The starting design was a 63-residue minibinder that laid two helices across a set of surface loops on its target, a glutathione peroxidase from Bacillales.

Target sequence: MKHTFYDLSAQDADGDHFQMNELEGKVVLIVNTASECGFNSQLNELEKLYKKYNDIGLEILAFPSNNFMNQEPCSATEARDAYSSQHGVSYKVMEKTDVKGEHIHPLFKYLTEGKSGLITNSIKWNFTKFLVTREGKVVKRYPPQKSPLDIEEDVKKYLAG

Starting binder sequence: MTEEQLEQELENLIAIIKQQIKDYITAIEKGKGTKDIADQFVENVTENIDSAKLVIEALKALQ

Co-folded model of the target and the binder:
């Protein structure tokens, strides 16, 4: 079954169109990020997961966001360059994106309005994570303090399925 | 939502608020304590406190 997730799109850091259906068949981890956040070591942890599992179907999309204490002030290309040079990031860095409020990006509106299981659906801080199956189903949301390395068992589970 | 799920959501919100406070202190220590950063800190923390109050109300409803 093809899910509505694959009907969505965003721009990458260079402003080029990226359609989510390019990810069909992949397990996808979607994360809002910020270079100046106290959780920024999670950029390195995400890279460890990416290197370990990309070859068997894991994709990671990092969406820089300035919605929390101006912790991502620079452009998307500057964020990507900083993530690469300071944290070794090689996974895909997307456009700088609003993840809450009136101008929330349609992808994040979809992710937060889906089956979150939370009393309030809004993104609460940097490094909120969403796990999407190979069929495009959003199955998990992880709070900011959840280490990407603690997500590994879920990643392995959905890669197997 | 189960009581366990609500308790976990509350713990997550508390952890987030603690990190927000740590990041604000770090910003001040780095000389970045502008009014704009302070205003955003207050707004962000207030939103998460309000969310925690909703979770507490849901927990009370289970009693």
């Amino acid at each position: 079954m093809k899910h509505t997730f694959y009907d969505l799109s965003a721009q990458d850091a260079d402003g080029d169109h990226f359609q989510m259906n390019e990810l069909e068949g992949k397990v996808v981890l979607i994360v809002n990020t910020a270079s100046e956040c106290g959780f920024n070591s999670q950029l390195n942890e995400l890279e460890k997961l990416y290197k370990k599992y990309n070859d068997i179907g894991l994709e990671i999309l990092a969406f820089p966001s300035n919605n929390f204490m101006n912790q991502e002030p620079c452009s998307a290309t500057e964020a990507r360059d900083a993530y690469s040079s300071q944290h070794g990031v090689s996974y895909k860095v997307m456009e700088k994106t609003d993840v809450k409020g009136e101008h929330i990006h349609p992808l994040f509106k979809y992710l937060t309005e889906g089956k979150s299981g939370l009393i309030t659906n809004s993104i609460k801080w940097n490094f909120t994570k969403f796990l999407v199956t190979r069929e495009g189903k959003v199955v998990k949301r992880y709070p900011p303090q959840k280490s990407p390395l603690d997500i590994e068992e879920d990643v392995k589970k959905y890669l197997a399925g | 939502m189960t009581e366990e799920q609500l308790e976990q959501e509350l713990e997550n919100l508390i952890a987030i608020i603690k990190q927000q406070i740590k990041d604000y202190i770090t910003a001040i220590e780095k000389g970045k304590g502008t009014k704009d950063i302070a205003d955003q800190f207050v707004e962000n923390v207030t939103e998460n406190i309000d969310s925690a109050k909703l979770v507490i109300e849901a927990l009370k409803a289970l009693q």

The binder's first helix ran from target Leu118 and Ile119, past Lys124, Trp125 and the Pro143 to Gln145 loop, to Gly38 and Phe39. The second helix began over target Phe68, Met69 and Asn70 and returned to Ile119. All structures and outcomes described here were predicted by computation, and none was measured. Each step applied one or more mutations to the running best, which at first was the starting design.

The first step was Glu9→Asn. In the binder's first helix, Glu9 lay against target Leu118 and Ile119 and hydrogen-bonded to the Ile119 backbone. Carrying this mutation, the design was predicted to be a weaker binder than the running best. Asn9 made no lasting contact with the target, suggesting that the shorter, neutral side chain was a poor partner for this loop.

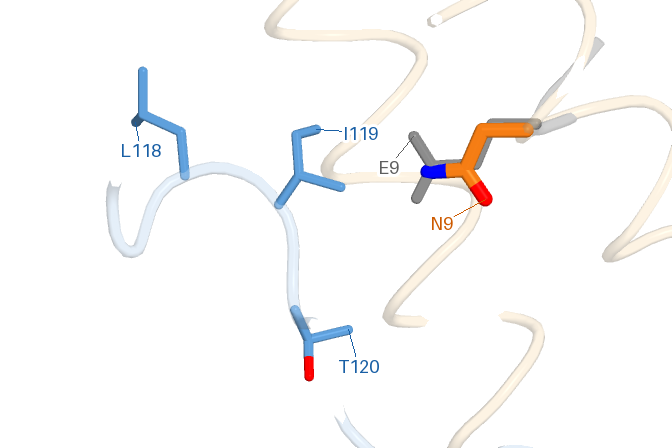
Glu9→Asn beside target Leu118, Ile119 and Thr120, with the old side chain in gray, the new one in orange and target residues in blue. Dashes in these pictures mark polar contacts in a single prediction; the text follows the consensus of the predictions, so the two can differ.

Step two combined Glu9→Asp + Ile37→Ala + Ala58→Ile. While Glu9 held the target's Ile119 loop, Ile37 in the second helix rested on target Met69, and Ala58 grazed Ile119. In the computational screen, the combination was predicted to weaken binding greatly. Ile58 reached Ile119, but Asp9 and Ala37 kept only glancing contacts, and binder Met1 and Leu6 came away from Ile119. Shortening two interface side chains may have cost more than enlarging a third returned.

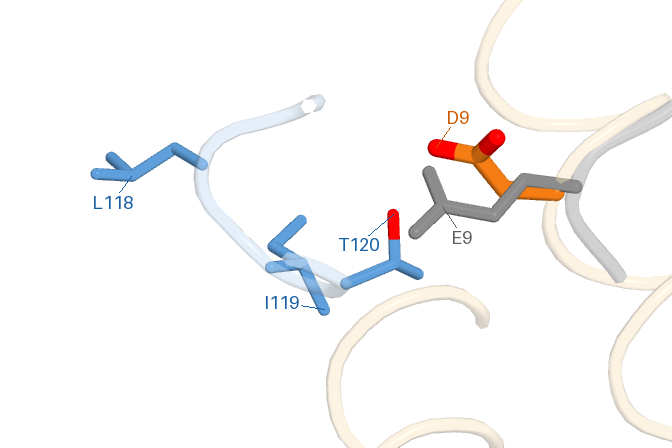
Glu9→Asp beside target Leu118, Ile119 and Thr120.

Step three, Val55→Thr, altered a second-helix residue that leaned on target Ile119. According to the structural model, it left predicted binding essentially unaffected, and it was not kept. The more polar threonine only brushed Ile119, and binder Glu9 lost its packing and hydrogen bond there too. The contacts did not explain why these losses were tolerated.

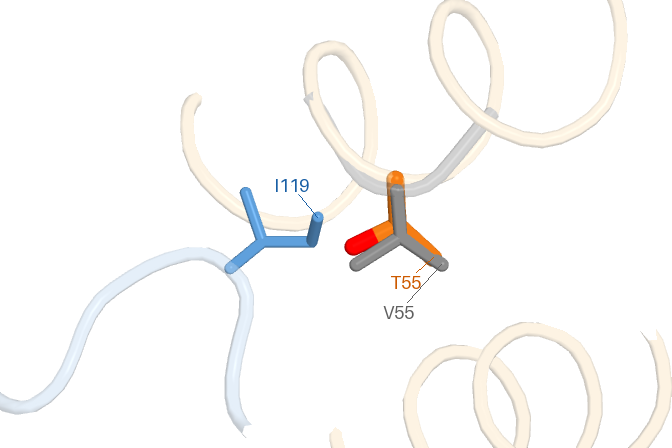
Val55→Thr next to target Ile119.

Step four made Ile16→Pro + Gln19→Asp + Leu54→Gln. Ile16 sat among target Lys124, Trp125 and Pro144, Gln19 lay on target Phe39, and Leu54 touched target Ile119. In simulations of the complex, the variant was predicted to bind about as favorably as the running best, which stayed in place. Pro16 retained only Pro144, Asp19 remained on Phe39, and Gln54 made little contact. New contacts, from binder Glu9 to the target Thr120 backbone and from binder Glu47 to Lys124, may have compensated, although proline within a helix is usually costly.

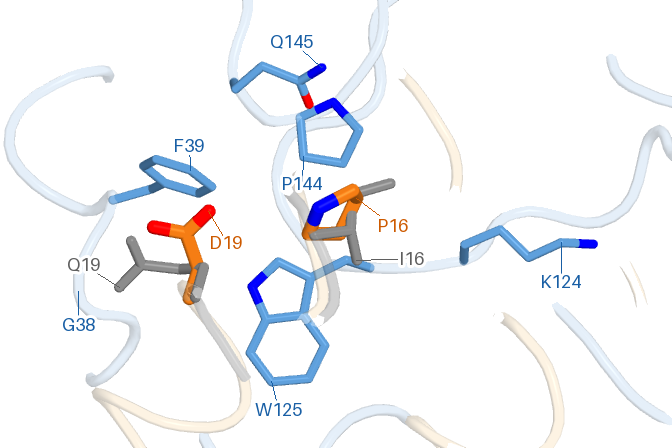
Ile16→Pro and Gln19→Asp among target Phe39, Lys124, Trp125 and Pro144.

Step five placed Glu9→Asp + Glu11→Met + Leu13→Glu in the first helix. Glu9 gripped the target's Ile119 loop, Glu11 had no steady partner, and Leu13 lay along target Lys124. Carrying these mutations, the design was predicted to bind much like the running best, and it was set aside. Asp9 touched only target Leu118, while Glu13 stayed against Lys124 and added a salt bridge to it. That charge pair plausibly offset the shortened reach at position 9.

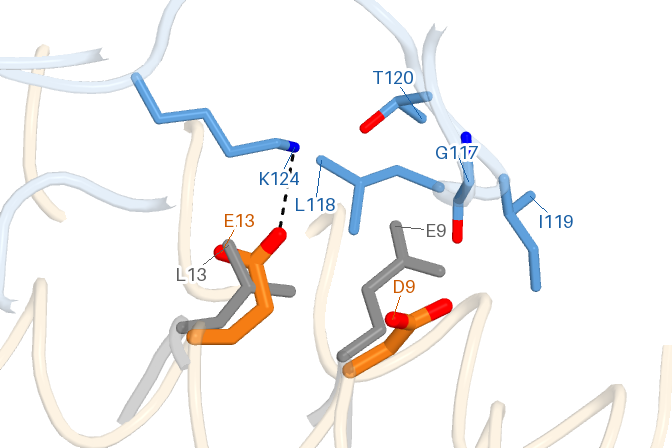
Glu9→Asp and Leu13→Glu near target Leu118, Ile119 and Lys124.

Step six, Glu9→Lys, reversed the charge of the residue bonded to the target's Ile119 backbone. The screen predicted that this would weaken binding. Lys9 merely skimmed target Thr120 and Asn121, and binder Met1 and Leu6 lost Ile119. Length alone seemed insufficient, perhaps because a lysine side chain cannot accept a hydrogen bond from a backbone amide as a carboxylate can.

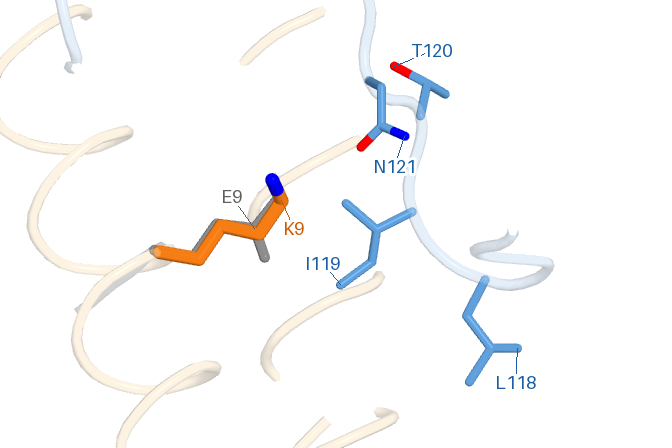
Glu9→Lys beside the target loop from Leu118 to Asn121.

Step seven was Asn12→Asp, at a first-helix position that rested on target Pro143 and hydrogen-bonded to Gln145. According to the model, the mutation increased predicted binding, and this variant became the running best. Asp12 kept both contacts. Elsewhere, binder Glu9 gained hydrogen bonds to the backbone and side chain of target Thr120, and binder Ala58 settled onto target Ile119. Since aspartate and asparagine are nearly identical in shape, the charge was the likely cause, perhaps through a firmer bond to Gln145.

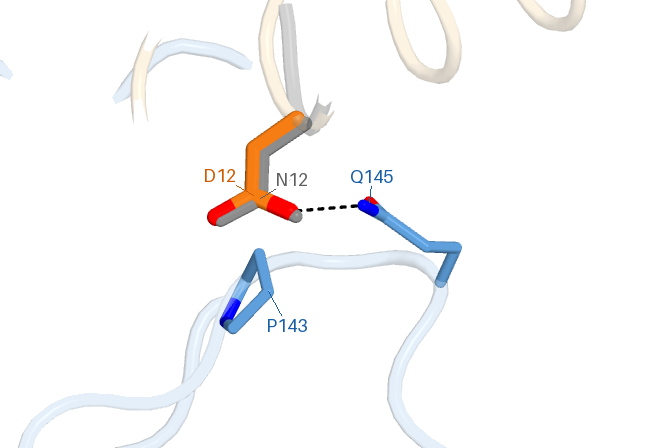
Asn12→Asp with target Pro143 and Gln145.

Step eight, Asp12→Val, replaced this new partner of target Pro143 and Gln145. In simulations, the variant was predicted to bind less favorably than the running best. Val12 still met Pro143, but its hydrocarbon side chain could not hydrogen-bond to Gln145, which probably accounted for the loss.

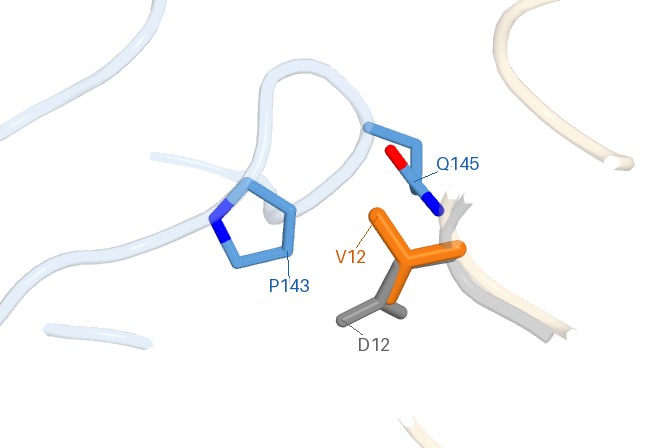
Asp12→Val with target Pro143 and Gln145.

Step nine introduced Gln5→Glu + Gln19→Ala + Asn44→Val. Gln5 had no steady contact, Gln19 lay on target Phe39, and Asn44 in the second helix by now only grazed its target neighbors, including Phe68, Met69 and Trp125. Carrying all three, the design was predicted to be a stronger binder, and it became the running best. Val44 nestled against Phe68 and Trp125, Ala19 kept Phe39, and Glu5 remained free. Binder Gln20 also gained a hydrogen bond to the target Lys124 backbone. A nonpolar side chain against two aromatic rings offered a plausible explanation, though no variant tested it alone.

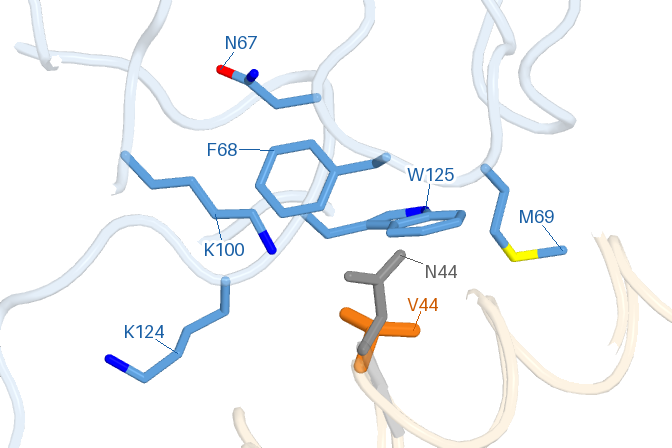
Asn44→Val among target Phe68, Met69, Lys100 and Trp125.

Step ten made Ala19→Val + Asn48→Phe + Leu54→Pro. Ala19 touched target Phe39, Asn48 lay against target Lys124, and Leu54 brushed target Ile119 and Thr120. In the screen, the set was predicted to weaken binding sharply. Val19 added target Trp125 and Pro54 met Ile119, but Phe48 found no stable partner, and binder Val44 lost both aromatic contacts. The added bulk or a proline-distorted second helix could have unseated the binder.

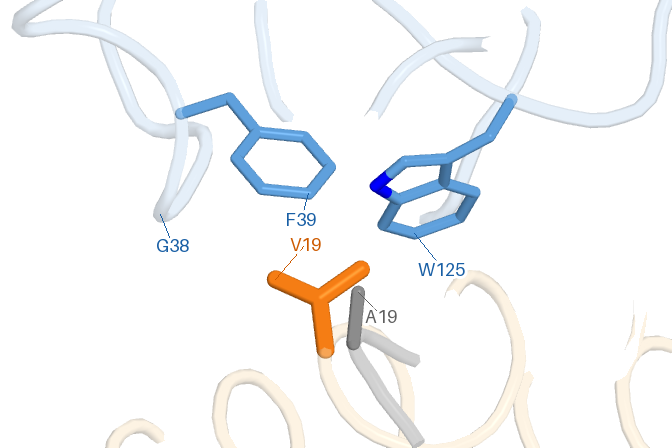
Ala19→Val near target Gly38, Phe39 and Trp125.

Step eleven combined Glu3→Gln + Asp12→Asn + Ser51→Ala. Glu3 had no lasting contact, Asp12 engaged target Pro143 and Gln145, and Ser51 rested on target Thr120. According to the model, the mutations decreased predicted binding. Gln3 stayed free and Asn12 kept the same partners, but Ala51 made only faint contact, and binder Glu9 lost its bonds to the backbone of target Ile119 and Thr120. A looser hold on that loop may have contributed.

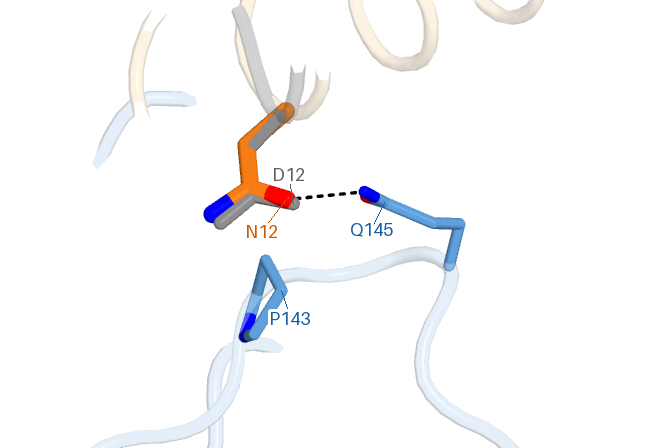
Asp12→Asn with target Pro143 and Gln145.

Step twelve, Ala58→Met, enlarged a residue that sat against target Ile119 late in the second helix. In simulations, this variant was predicted to bind less favorably than the running best. Met58 still touched Ile119, but binder Leu6 lost its packing there and Glu9 its backbone hydrogen bond. The long side chain may have crowded a site shared by both helices.

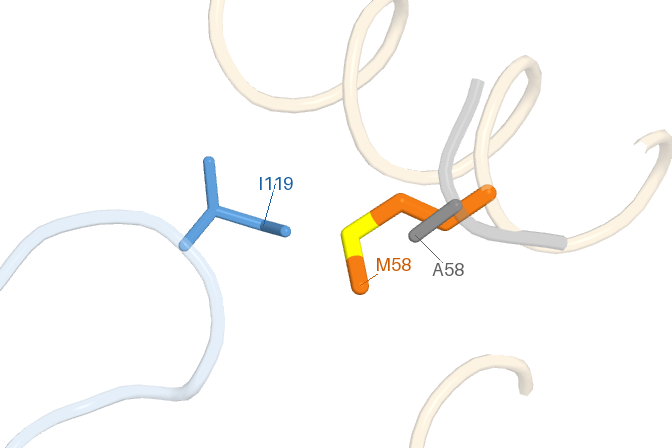
Ala58→Met next to target Ile119.

Step thirteen made Asp12→Asn alone, opposite target Pro143 and Gln145. With this reversion, the design was predicted to be a weaker binder than the running best. The local contacts persisted, yet binder Met1 lost target Gly117 and Ile119, and Glu9 lost its bond to the Ile119 backbone. Together with step seven, this pointed to a preference for negative charge at position 12 that the residue's own contacts did not reveal.

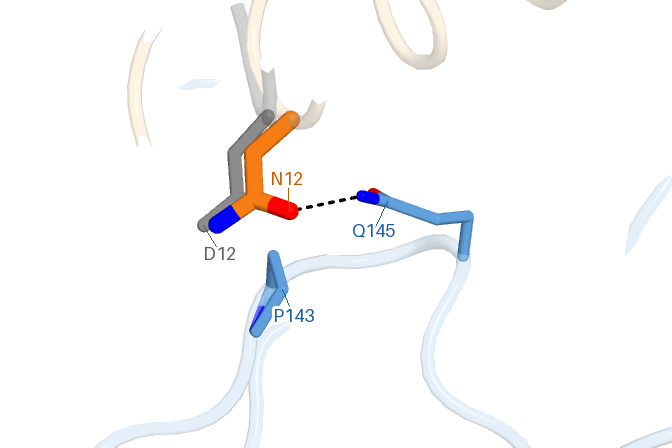
Asp12→Asn facing target Pro143 and Gln145.

Step fourteen was Asp23→Glu + Phe41→Tyr + Glu47→Arg. Asp23 hydrogen-bonded to target Gln71 and the Gly38 backbone while touching Trp125, Phe41 lay on target Met69, and Glu47 formed a salt bridge with target Lys100. The screen predicted much weaker binding. Glu23 kept its hydrogen bonds but left Trp125, Tyr41 stayed on Met69, and Arg47 brought a positive charge close to Lys100. Binder Tyr24 and Asp36 also lost target Met69 and Asn70, respectively. Repulsion was a likely contributor, although its share could not be separated.

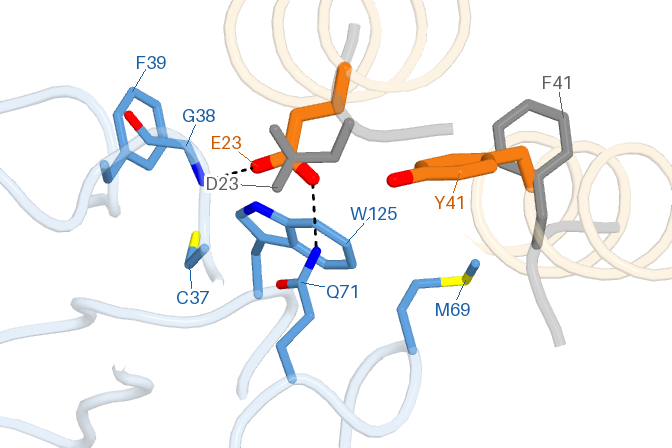
Asp23→Glu and Phe41→Tyr among target Gly38, Met69, Gln71 and Trp125.

Step fifteen, Glu47→Asp, shortened the binder's salt-bridge partner for target Lys100. According to the model, predicted binding was about the same, and the mutation was not retained. Asp47 had no steady contact, and binder Val44 slipped from the aromatic rings, while binder Ser51 gained a hydrogen bond to target Lys124. The salt bridge thus appeared dispensable, at least while the position stayed acidic.

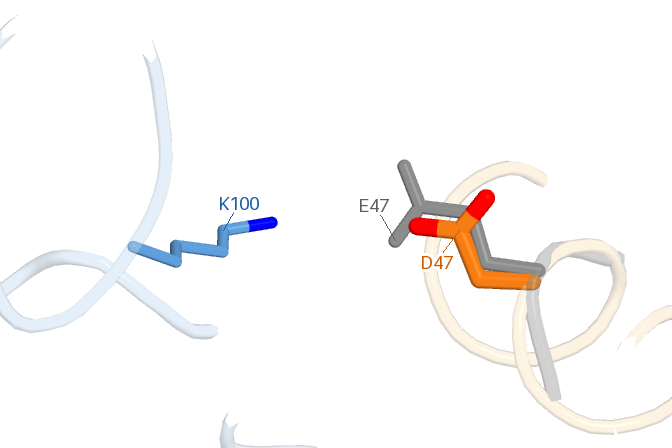
Glu47→Asp near target Lys100.

Step sixteen brought Gly33→Ala + Gln40→Lys + Asn48→Thr. Gly33, in the loop between the helices, had no steady target contact. Gln40 lay on target Met69 and hydrogen-bonded to its backbone, and Asn48 touched target Lys124. In simulations, the variant was predicted to bind more favorably than the running best, which it replaced. Lys40 gave up the hydrogen bond but stretched across target Met69 and Asn70, Thr48 only grazed Lys124, Ala33 stayed free, and binder Leu54 settled against target Thr120. Broader packing or a stiffer connecting loop may have helped, but no single mutation could be credited.

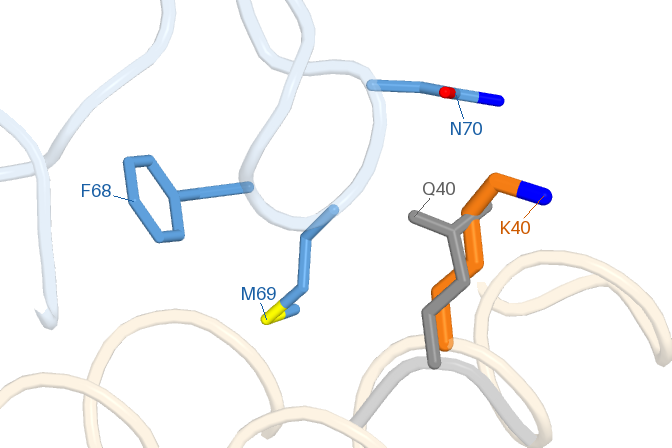
Gln40→Lys beside target Phe68, Met69 and Asn70.

Step seventeen made Ile16→Phe + Asp36→Tyr + Ile37→Val. Ile16 fitted among target Lys124, Trp125 and Pro144, Asp36 hydrogen-bonded to target Asn70, and Ile37 rested on target Met69. Carrying these mutations, the design was predicted to be a far weaker binder than the running best. The model could not place it reliably on the target, so no new contacts could be read. Crowding by the two new aromatic rings remained only a conjecture.

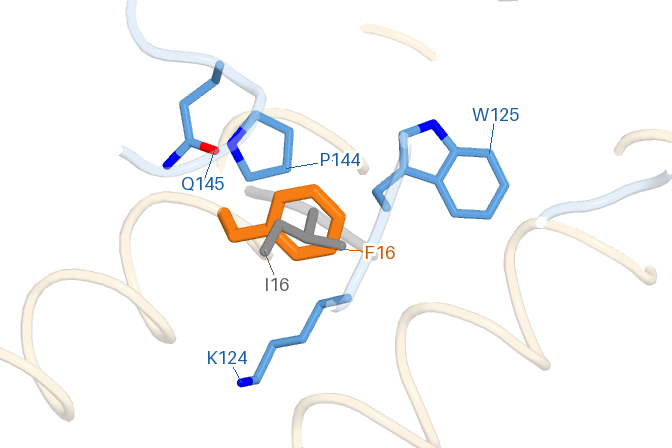
Ile16→Phe with target Lys124, Trp125, Pro144 and Gln145.

The best design overall came from step sixteen and carried Gln5→Glu + Asn12→Asp + Gln19→Ala + Gly33→Ala + Gln40→Lys + Asn44→Val + Asn48→Thr. It was predicted to bind far better than the starting design, with a confidently modelled interface.

Final binder sequence: MTEEELEQELEDLIAIIKAQIKDYITAIEKGKATKDIADKFVEVVTETIDSAKLVIEALKALQ

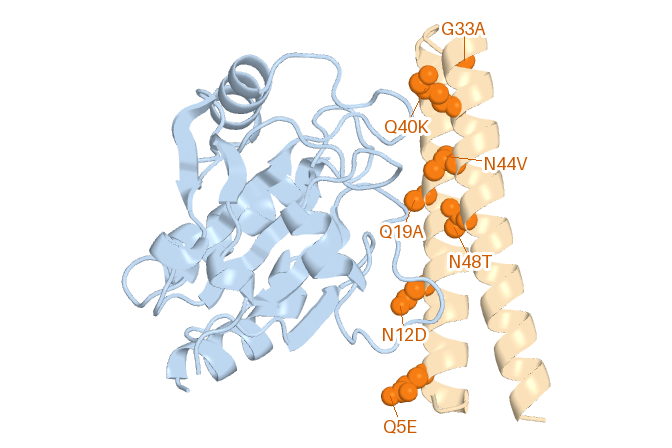
The final complex, with the target in pale blue, the binder in pale orange and side chains that differ from the start as orange spheres.

Taken together, the predictions favored acidic side chains along the first helix, where the target's loops offered hydrogen bonds. The evidence was clearest for binder Glu9, at target Ile119 and Thr120, and binder Asp12, at target Gln145. Binder Asp23 made similar bonds to target Gly38 and Gln71 but was never varied alone.

The favored design also covered the target's nonpolar side chains. Binder Met1, Leu6, Val55 and a small Ala58 surrounded target Ile119, binder Ile16 and Val44 met target Trp125, and binder Tyr24, Ile37, Lys40 and Phe41 gathered around target Met69. Support for Val44 and Lys40 came only from combined mutations.

The predictions disfavored asparagine or lysine at binder position 9, neutral replacements for Asp12, and methionine at 58. With less certainty about individual causes, they also argued against combinations that put aromatic bulk at 16, 36 or 48, trimmed Ile37, placed proline at 54, or set a positive charge at 47 opposite target Lys100.